# Editing a minibinder against a bacterial Activator of Hsp90 ATPase 1 family protein

The target is a bacterial Activator of Hsp90 ATPase 1 family protein, or possibly one domain of it.

Target sequence: MNPNYSTSFTVDQSPEEVFAAINNARGWWSEDLEGRTDVLGEFKHHYQDIHRCTIQVAELIPGEKVRWHVTDNYFNFVTDKSEWKDTDIVFEIAKNGDQTEVRFTHVGLVPSYECYNVCSDSWGTYINGSLRSLITEGKGQPNQSERIANKHGLENA

Starting minibinder: QNLLSEAAYYMFLFKMFMEMYAEWRKAKKAANGDDDDEEEDRKAFKKLYKAPKALKKRKNVSEETAKETFKKALAQ

A model of the two together, with the target as the first chain:
């Protein structure tokens, strides 16, 4: 089987609160983003010299769906540096009784990809951990900007 | 809950792994002065990544123990 990476969780917050949290990508994924993440358009993600990507926010349906289309990608640790290019990152939101279900799917991220194990583990930490905490507690655990993440800020090497 | 605890623990391990890999690359670049040898980088990444997979099974490993495990993986 070669299924797309997918994971889901439920929360007590409303679909509207979930939708707003997802679009606040600086609150759960990375503080080092360039561009708006809450409107149709383009933003860029950077993580040191290891990962860079350009993402088109391609679909926003309030309280129901967010879809990102990856238009460019670079991974330092794989042979095909652009494995994410032309994949879709999809958040689906559905009310289920008193709870709201969040389903995350990275369409095109499949087990045969060189990055799959690392990327699926990474998404697991950000979606099930950081995003869920942003929704339920008002605070996630995004990657800090490079300036803030530097040890002591003064470099002791 | 166990799920939240497991997710937080794994996020801790994963972020430490990525930081240690980034520091290894920075030190290598300072020592060698070029960006050759992509194969060496991929091999080091795979070797380091074994550590968070192993530590995930042990649950609630301290930050100090995790750092020591990553340092040992790099010293090989």

Every structure here, and every verdict on whether an edit helps, hurts or leaves binding alone, is computed rather than measured.

## The binder's second helix and its neighbors

The first step changes binder Glu19 to Ile and Arg42 to Tyr, and the result is a predicted loss. In the starting design, Glu19 on helix 1 only grazes target Tyr47, while Arg42 on helix 2 lies against Phe77 and Val78 in a target loop. The arginine is also close to the positive charge of target Lys81, but any relief from removing that repulsion is not enough to carry the pair. The variant cannot be placed reliably on the target, so its new contacts are unknown.

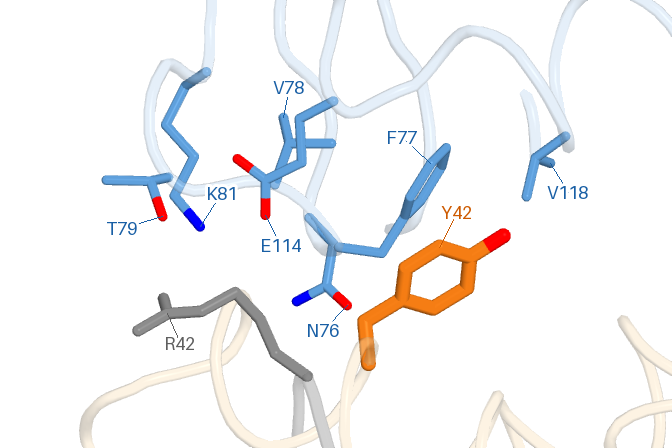
Arg42 to Tyr is laid onto the earlier design's pose near target Phe77, Val78 and Lys81, with the old side chain gray, the new one orange and target residues blue. Each close-up shows one of several predicted models, with close polar atoms joined by dashes; a bond that most other predictions lack is treated as absent in the text.

Next come Asp41 to Tyr and Tyr49 to Phe, both on binder helix 2, and the calculation disfavors them. Asp41 has only a glancing contact with target Asn76. Tyr49 rests on target Val118 and hydrogen bonds to target Asp121 and the backbone of Asn117. Phenylalanine keeps the ring but lacks the hydroxyl for those bonds. That is a plausible cost, although the edits come together and the variant's position is uncertain.

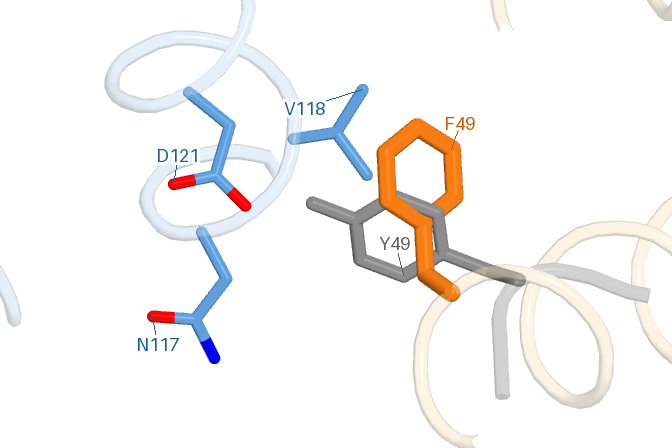
Binder Tyr49 to Phe is shown with target Asn117, Val118 and Asp121.

With Lys26 to Tyr and Arg42 to Val, the binder is predicted to bind more weakly. Lys26, on helix 1, has no lasting contact to give up. No dependable bound structure emerges, but both replacements of Arg42 have now accompanied a loss. Its long, flexible side chain may fit along the target loop better than a ring or a short branch does.

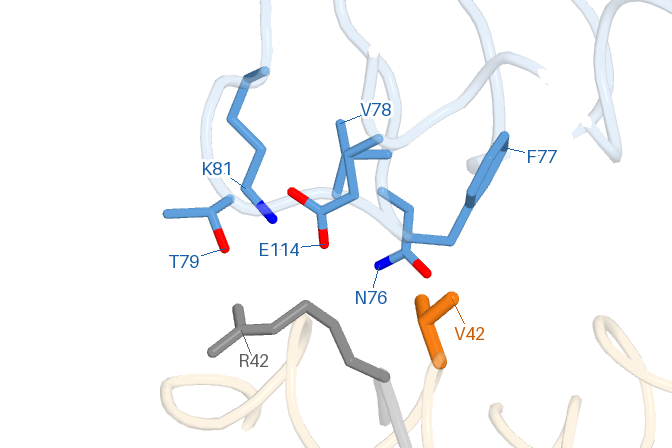
Arg42 to Val is overlaid on the earlier design's pose beside target Phe77, Val78 and Lys81.

Changing binder Lys15 to Leu and Tyr49 to Arg is predicted to be damaging. From helix 1, Lys15 runs along target Tyr126 and hydrogen bonds to the target backbone at Gln141 and Pro142. A leucine side chain cannot make those bonds, and arginine at 49 gives up the ring that covers target Val118. Either could matter, and the model offers no trustworthy arrangement to decide between them.

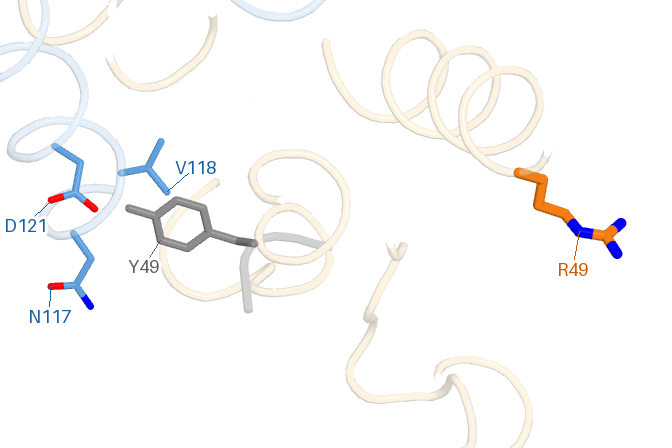
Tyr49 to Arg is superimposed on the earlier design's pose next to target Asn117, Val118 and Asp121.

Asp41 to Thr with Phe45 to Tyr also gives a predicted loss. Binder Asp41 hardly engages the target, whereas Phe45 nestles against target Phe77 and Val118. A hydroxyl may be unwelcome between these nonpolar side chains, and the branched threonine tends to suit helices poorly. Both ideas are inferences, since the variant finds no clear placement. The starting sequence remains the best design so far.

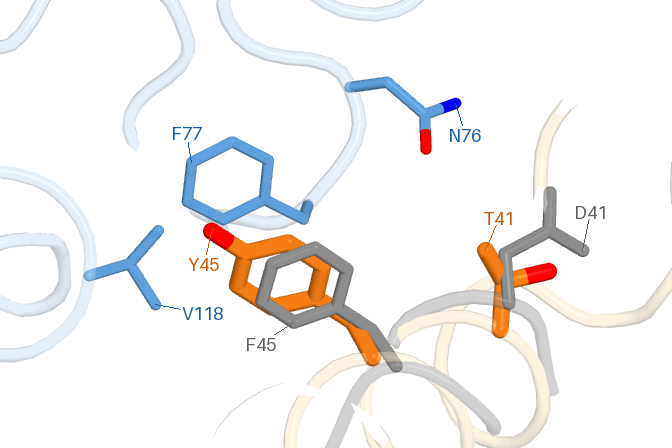
Phe45 to Tyr and Asp41 to Thr appear on the earlier design's pose with target Asn76, Phe77 and Val118.

## Along the target helix from Val118 to Tyr126

The single edit Phe14 to Gln, on binder helix 1, brings a predicted gain. The phenylalanine sits against target Val118 and Ser122, and the glutamine trades that packing for a hydrogen bond to Ser122. An amide is a natural partner for a serine hydroxyl, so it may use this spot better than that particular ring does. Gln14 is carried forward.

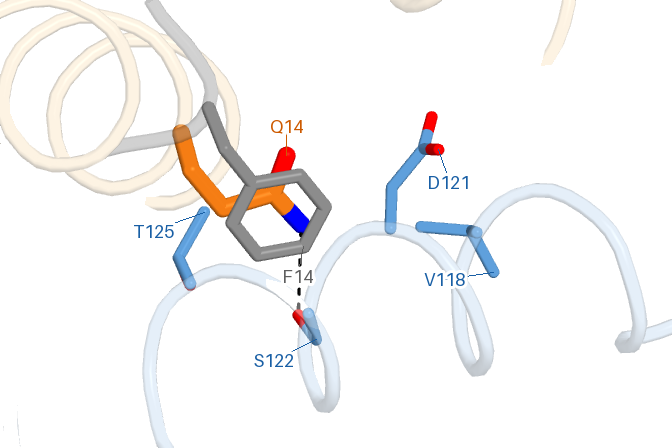
Phe14 to Gln is shown facing target Val118, Asp121, Ser122 and Thr125.

On this new background, binder Met11 to Leu is disfavored by the calculation. Met11, about a turn from Gln14, touches target Thr125 and Gln141. Leucine is similarly hydrophobic but branched and less flexible, so shape may be the issue. The variant's binding mode is too uncertain to confirm that.

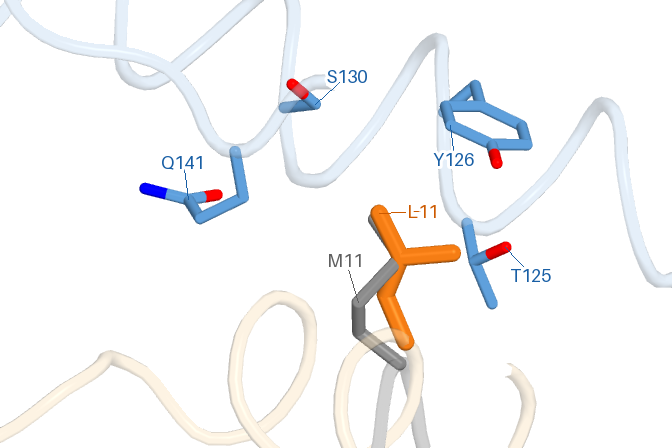
Met11 to Leu is drawn among target Thr125, Tyr126, Ser130 and Gln141.

Pairing Met11 to Leu with Lys53 to Arg is likewise predicted to weaken binding. Binder Lys53, on helix 2, has no consistent target partner at this stage, and again the complex is poorly defined. Whatever the arginine does, it fails to make up for replacing the methionine.

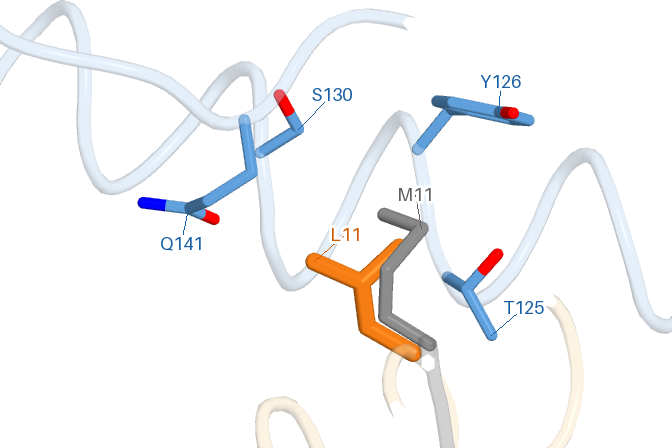
The Met11 to Leu edit of this pair is shown with target Thr125, Tyr126, Ser130 and Gln141.

The following step combines Glu38 to Asp, Pro52 to Phe and Glu63 to Arg, and the binder is predicted to bind much more tightly. Asp38 keeps the salt bridge that glutamate makes with target Lys81. Positions 52 and 63 previously have no stable contact, but Phe52 now leans on target Asp121, and Arg63, on helix 3, just reaches target Asn156. The unedited binder Lys53 also gains a salt bridge to Asp121.

Proline interrupts a helix's backbone hydrogen bonding, so removing it may steady helix 2 and bring this stretch against the target. No edit is tested alone, however, and the credit belongs to the group. All three join the best design so far.

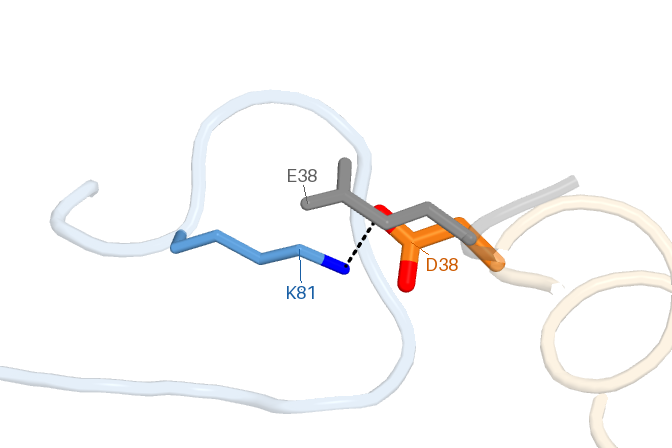
Binder Glu38 to Asp is shown opposite target Lys81.

## Around target Asp49, Asn76 and Asp121

Binder Tyr21 to Asp with Lys56 to Ala produces a large predicted loss. Tyr21, on helix 1, fits against target Ile50 and Asn76 and hydrogen bonds to the latter. Lys56, on helix 2, forms a salt bridge with target Asp121. The edits remove both the ring and the positive charge, and the variant has no convincing position on the target. Either removal could contribute.

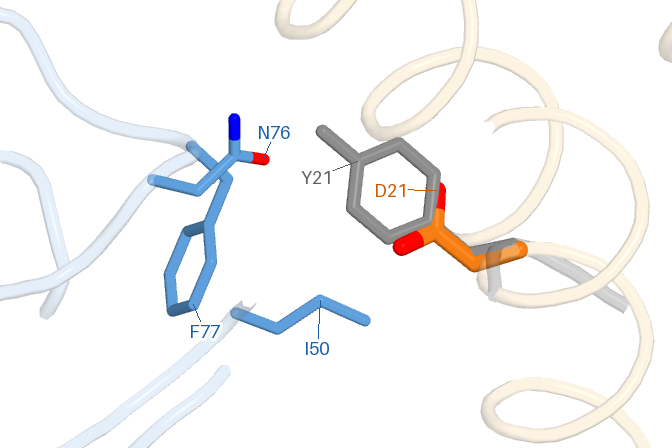
Tyr21 to Asp is placed onto the earlier design's pose by target Ile50, Asn76 and Phe77.

Met18 to Ile and Arg25 to Tyr, both on binder helix 1, are together predicted to be damaging. Met18 spans target Tyr47 and Ile50, but the shorter isoleucine reaches only Tyr47. Tyr25 preserves the arginine's contact with target Asn76 while losing its salt bridge to target Asp49. This patch seems to reward reach, charge or both.

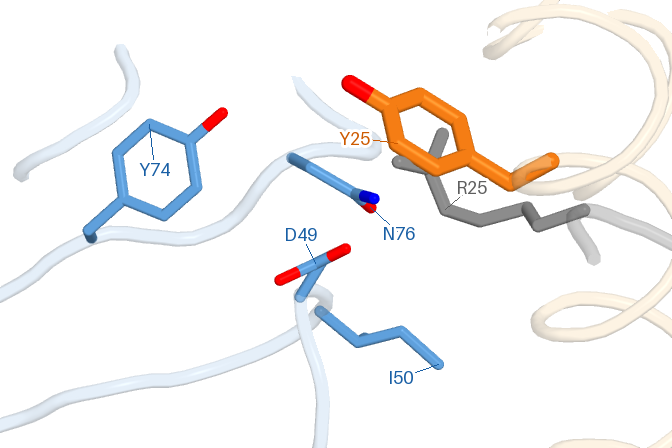
Arg25 to Tyr is shown with target Asp49, Ile50, Tyr74 and Asn76.

On its own, binder Tyr49 to His is predicted to be tolerated, leaving binding about the same. Histidine still lies against target Asn117 and Val118 and still hydrogen bonds to target Asp121. The bond to the Asn117 backbone goes, as does a contact between binder Phe17 and target Val118. A ring with a polar group may be enough here, a combination that neither phenylalanine nor arginine offers. With no predicted gain, Tyr49 stays.

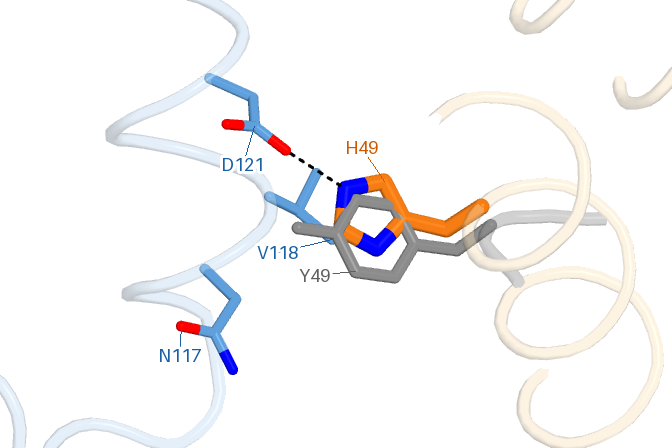
Tyr49 to His is seen beside target Asn117, Val118 and Asp121.

Binder Tyr10 to Asn with Arg63 to Lys is roughly neutral in the calculation. Position 10 only brushes target Thr125 with either side chain, and lysine at 63 gives up a faint contact with target Asn156. Both positions look peripheral in this design, and neither edit is kept.

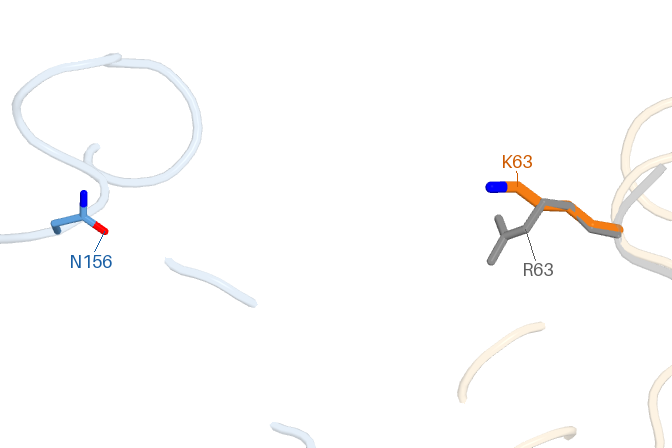
Binder Arg63 to Lys is shown near target Asn156.

Tyr10 to Gln, Tyr21 to Leu and Lys29 to Arg, all on binder helix 1, are strongly disfavored by the calculation. Position 10 still skims target Thr125, and Arg29 retains the lysine's salt bridge to target Asp49. Binder Gln14 even gains contact with Thr125. Leu21, though, holds on to target Ile50 while losing both packing and a hydrogen bond at target Asn76. Tyr21 is never edited alone, but its replacement in two large predicted losses suggests that its polar ring matters.

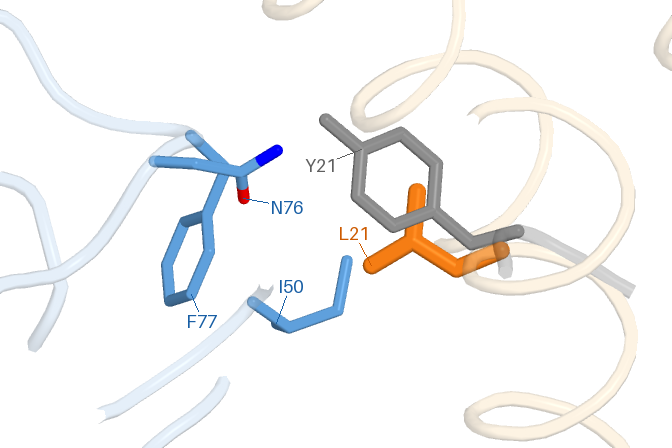
Tyr21 to Leu is drawn with target Ile50, Asn76 and Phe77.

## The middle of the binder's first helix

A binder carrying Met11 to Thr, Gln14 to Thr and Lys56 to Asn is predicted to bind more weakly. Thr11 keeps contact with target Thr125 but no longer reaches target Tyr126 or Gln141. Position 14 shifts from target Ser122 to a hydrogen bond with Thr125, and Asn56 loses the salt bridge to target Asp121.

The effects spread along the binder: Lys15 loses its bond to the backbone of target Pro142, and Met18 leaves target Ile50. Binder Tyr10 gains hydrogen bonds and packing at Asp121, apparently too little to compensate.

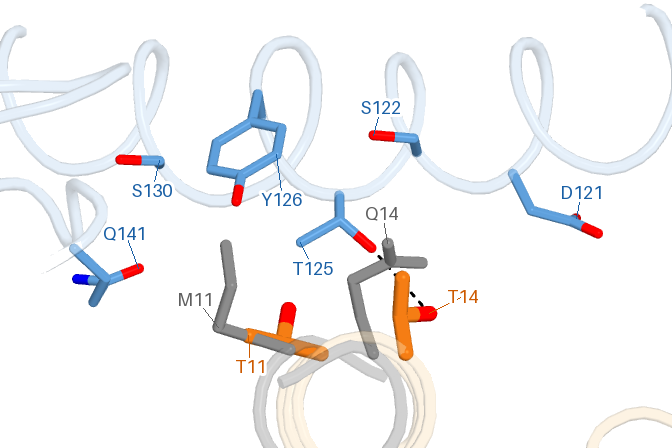
Gln14 to Thr and Met11 to Thr are shown with target Ser122, Thr125, Tyr126 and Gln141.

Binder Phe17 to His, made alone, is a predicted loss. The phenylalanine presses against target Val118, whereas histidine makes no persistent contact, and binder Met18 again slips off target Ile50. The smaller, more polar ring is probably a poorer match for the valine's nonpolar surface.

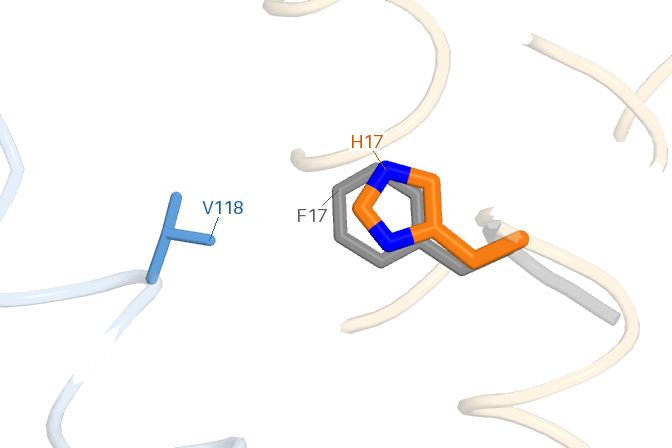
Binder Phe17 to His is shown next to target Val118.

Binder Met11 to Leu returns, now on the updated best design so far, and is again predicted to be damaging. This time the leucine has a defined position, keeping the methionine's contacts with target Thr125, Tyr126 and Gln141 and adding target Ser130. The contacts do not explain the loss, but the preference for methionine holds across backgrounds.

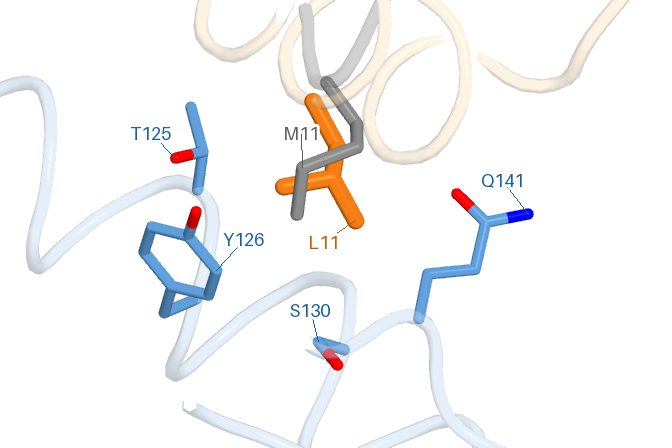
Met11 to Leu is pictured against target Thr125, Tyr126, Ser130 and Gln141.

Binder Gln14 to Trp with Glu19 to Tyr is predicted to be advantageous. By now Gln14 simply rests against target Ser122, without its earlier hydrogen bond, while tryptophan spreads across target Val118, Ser122 and Tyr126. Its ring system is broader than the original phenylalanine's, which may be why an aromatic residue can work here after all.

Glu19 only grazes target Tyr47 and Leu154, but Tyr19 settles against target Asn150 and Leu154. Binder Met16 now meets Leu154 too, and binder Arg63 hydrogen bonds to that residue's backbone and contacts target Glu155. The gain could come from better coverage of the target helix, from engaging the target's C-terminal end, or from both. The two edits are kept.

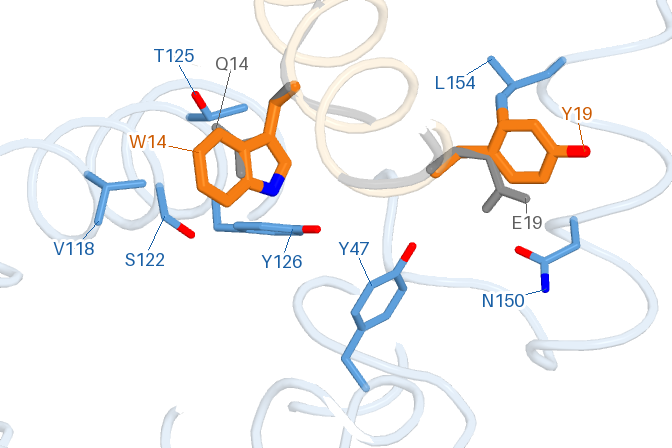
Binder Gln14 to Trp and Glu19 to Tyr are shown with target Val118, Ser122, Tyr126, Asn150 and Leu154.

## The interface as a whole

The best design overall carries Phe14 to Trp (by way of Gln), Glu19 to Tyr, Glu38 to Asp, Pro52 to Phe and Glu63 to Arg. It is predicted to bind far more tightly than the start, and its interface is modelled with confidence.

Final sequence: QNLLSEAAYYMFLWKMFMYMYAEWRKAKKAANGDDDDDEEDRKAFKKLYKAFKALKKRKNVSRETAKETFKKALAQ

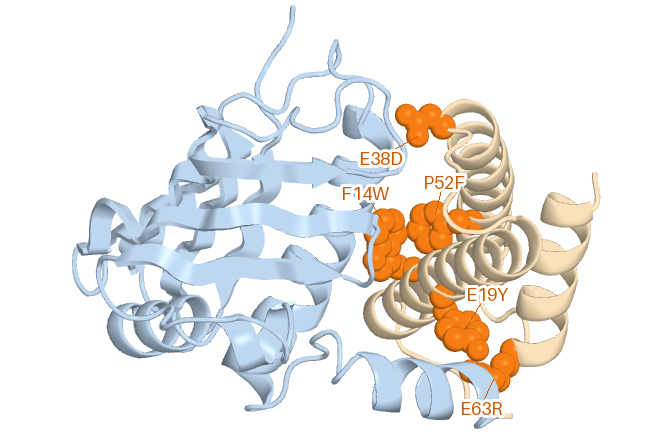
The whole final complex is shown with the target pale blue, the binder pale orange and the side chains that differ from the start as orange spheres.

On binder helix 1, the predictions favor long or aromatic side chains. Met11 covers target Thr125, Tyr126 and Gln141, and binder Phe17 meets target Val118, with single edits supporting both choices. Position 14 is predicted to do better as glutamine than as phenylalanine, and better still as tryptophan when Tyr19 accompanies it. Combined edits suggest keeping Lys15 for its bonds to the target backbone, Met18 for its reach to target Ile50, and especially Tyr21 for its ring and hydroxyl at target Asn76.

On binder helix 2, the predictions favor designs with a long Arg42 and a nonpolar Phe45 by target Phe77, a hydrogen-bonding ring (Tyr or His) at 49, and phenylalanine in place of proline at 52. Complementary charges surround this packing: binder Arg25 and Lys29 face target Asp49, binder Lys53 and Lys56 face target Asp121, and binder Asp38 faces target Lys81. From helix 3, Arg63 reaches the target's C-terminal end.

The predictions argue against leucine at binder position 11, histidine at 17, and combinations that remove salt bridges or shorten side chains spanning neighboring target residues. Above all, they disfavor the combinations that give up Tyr21.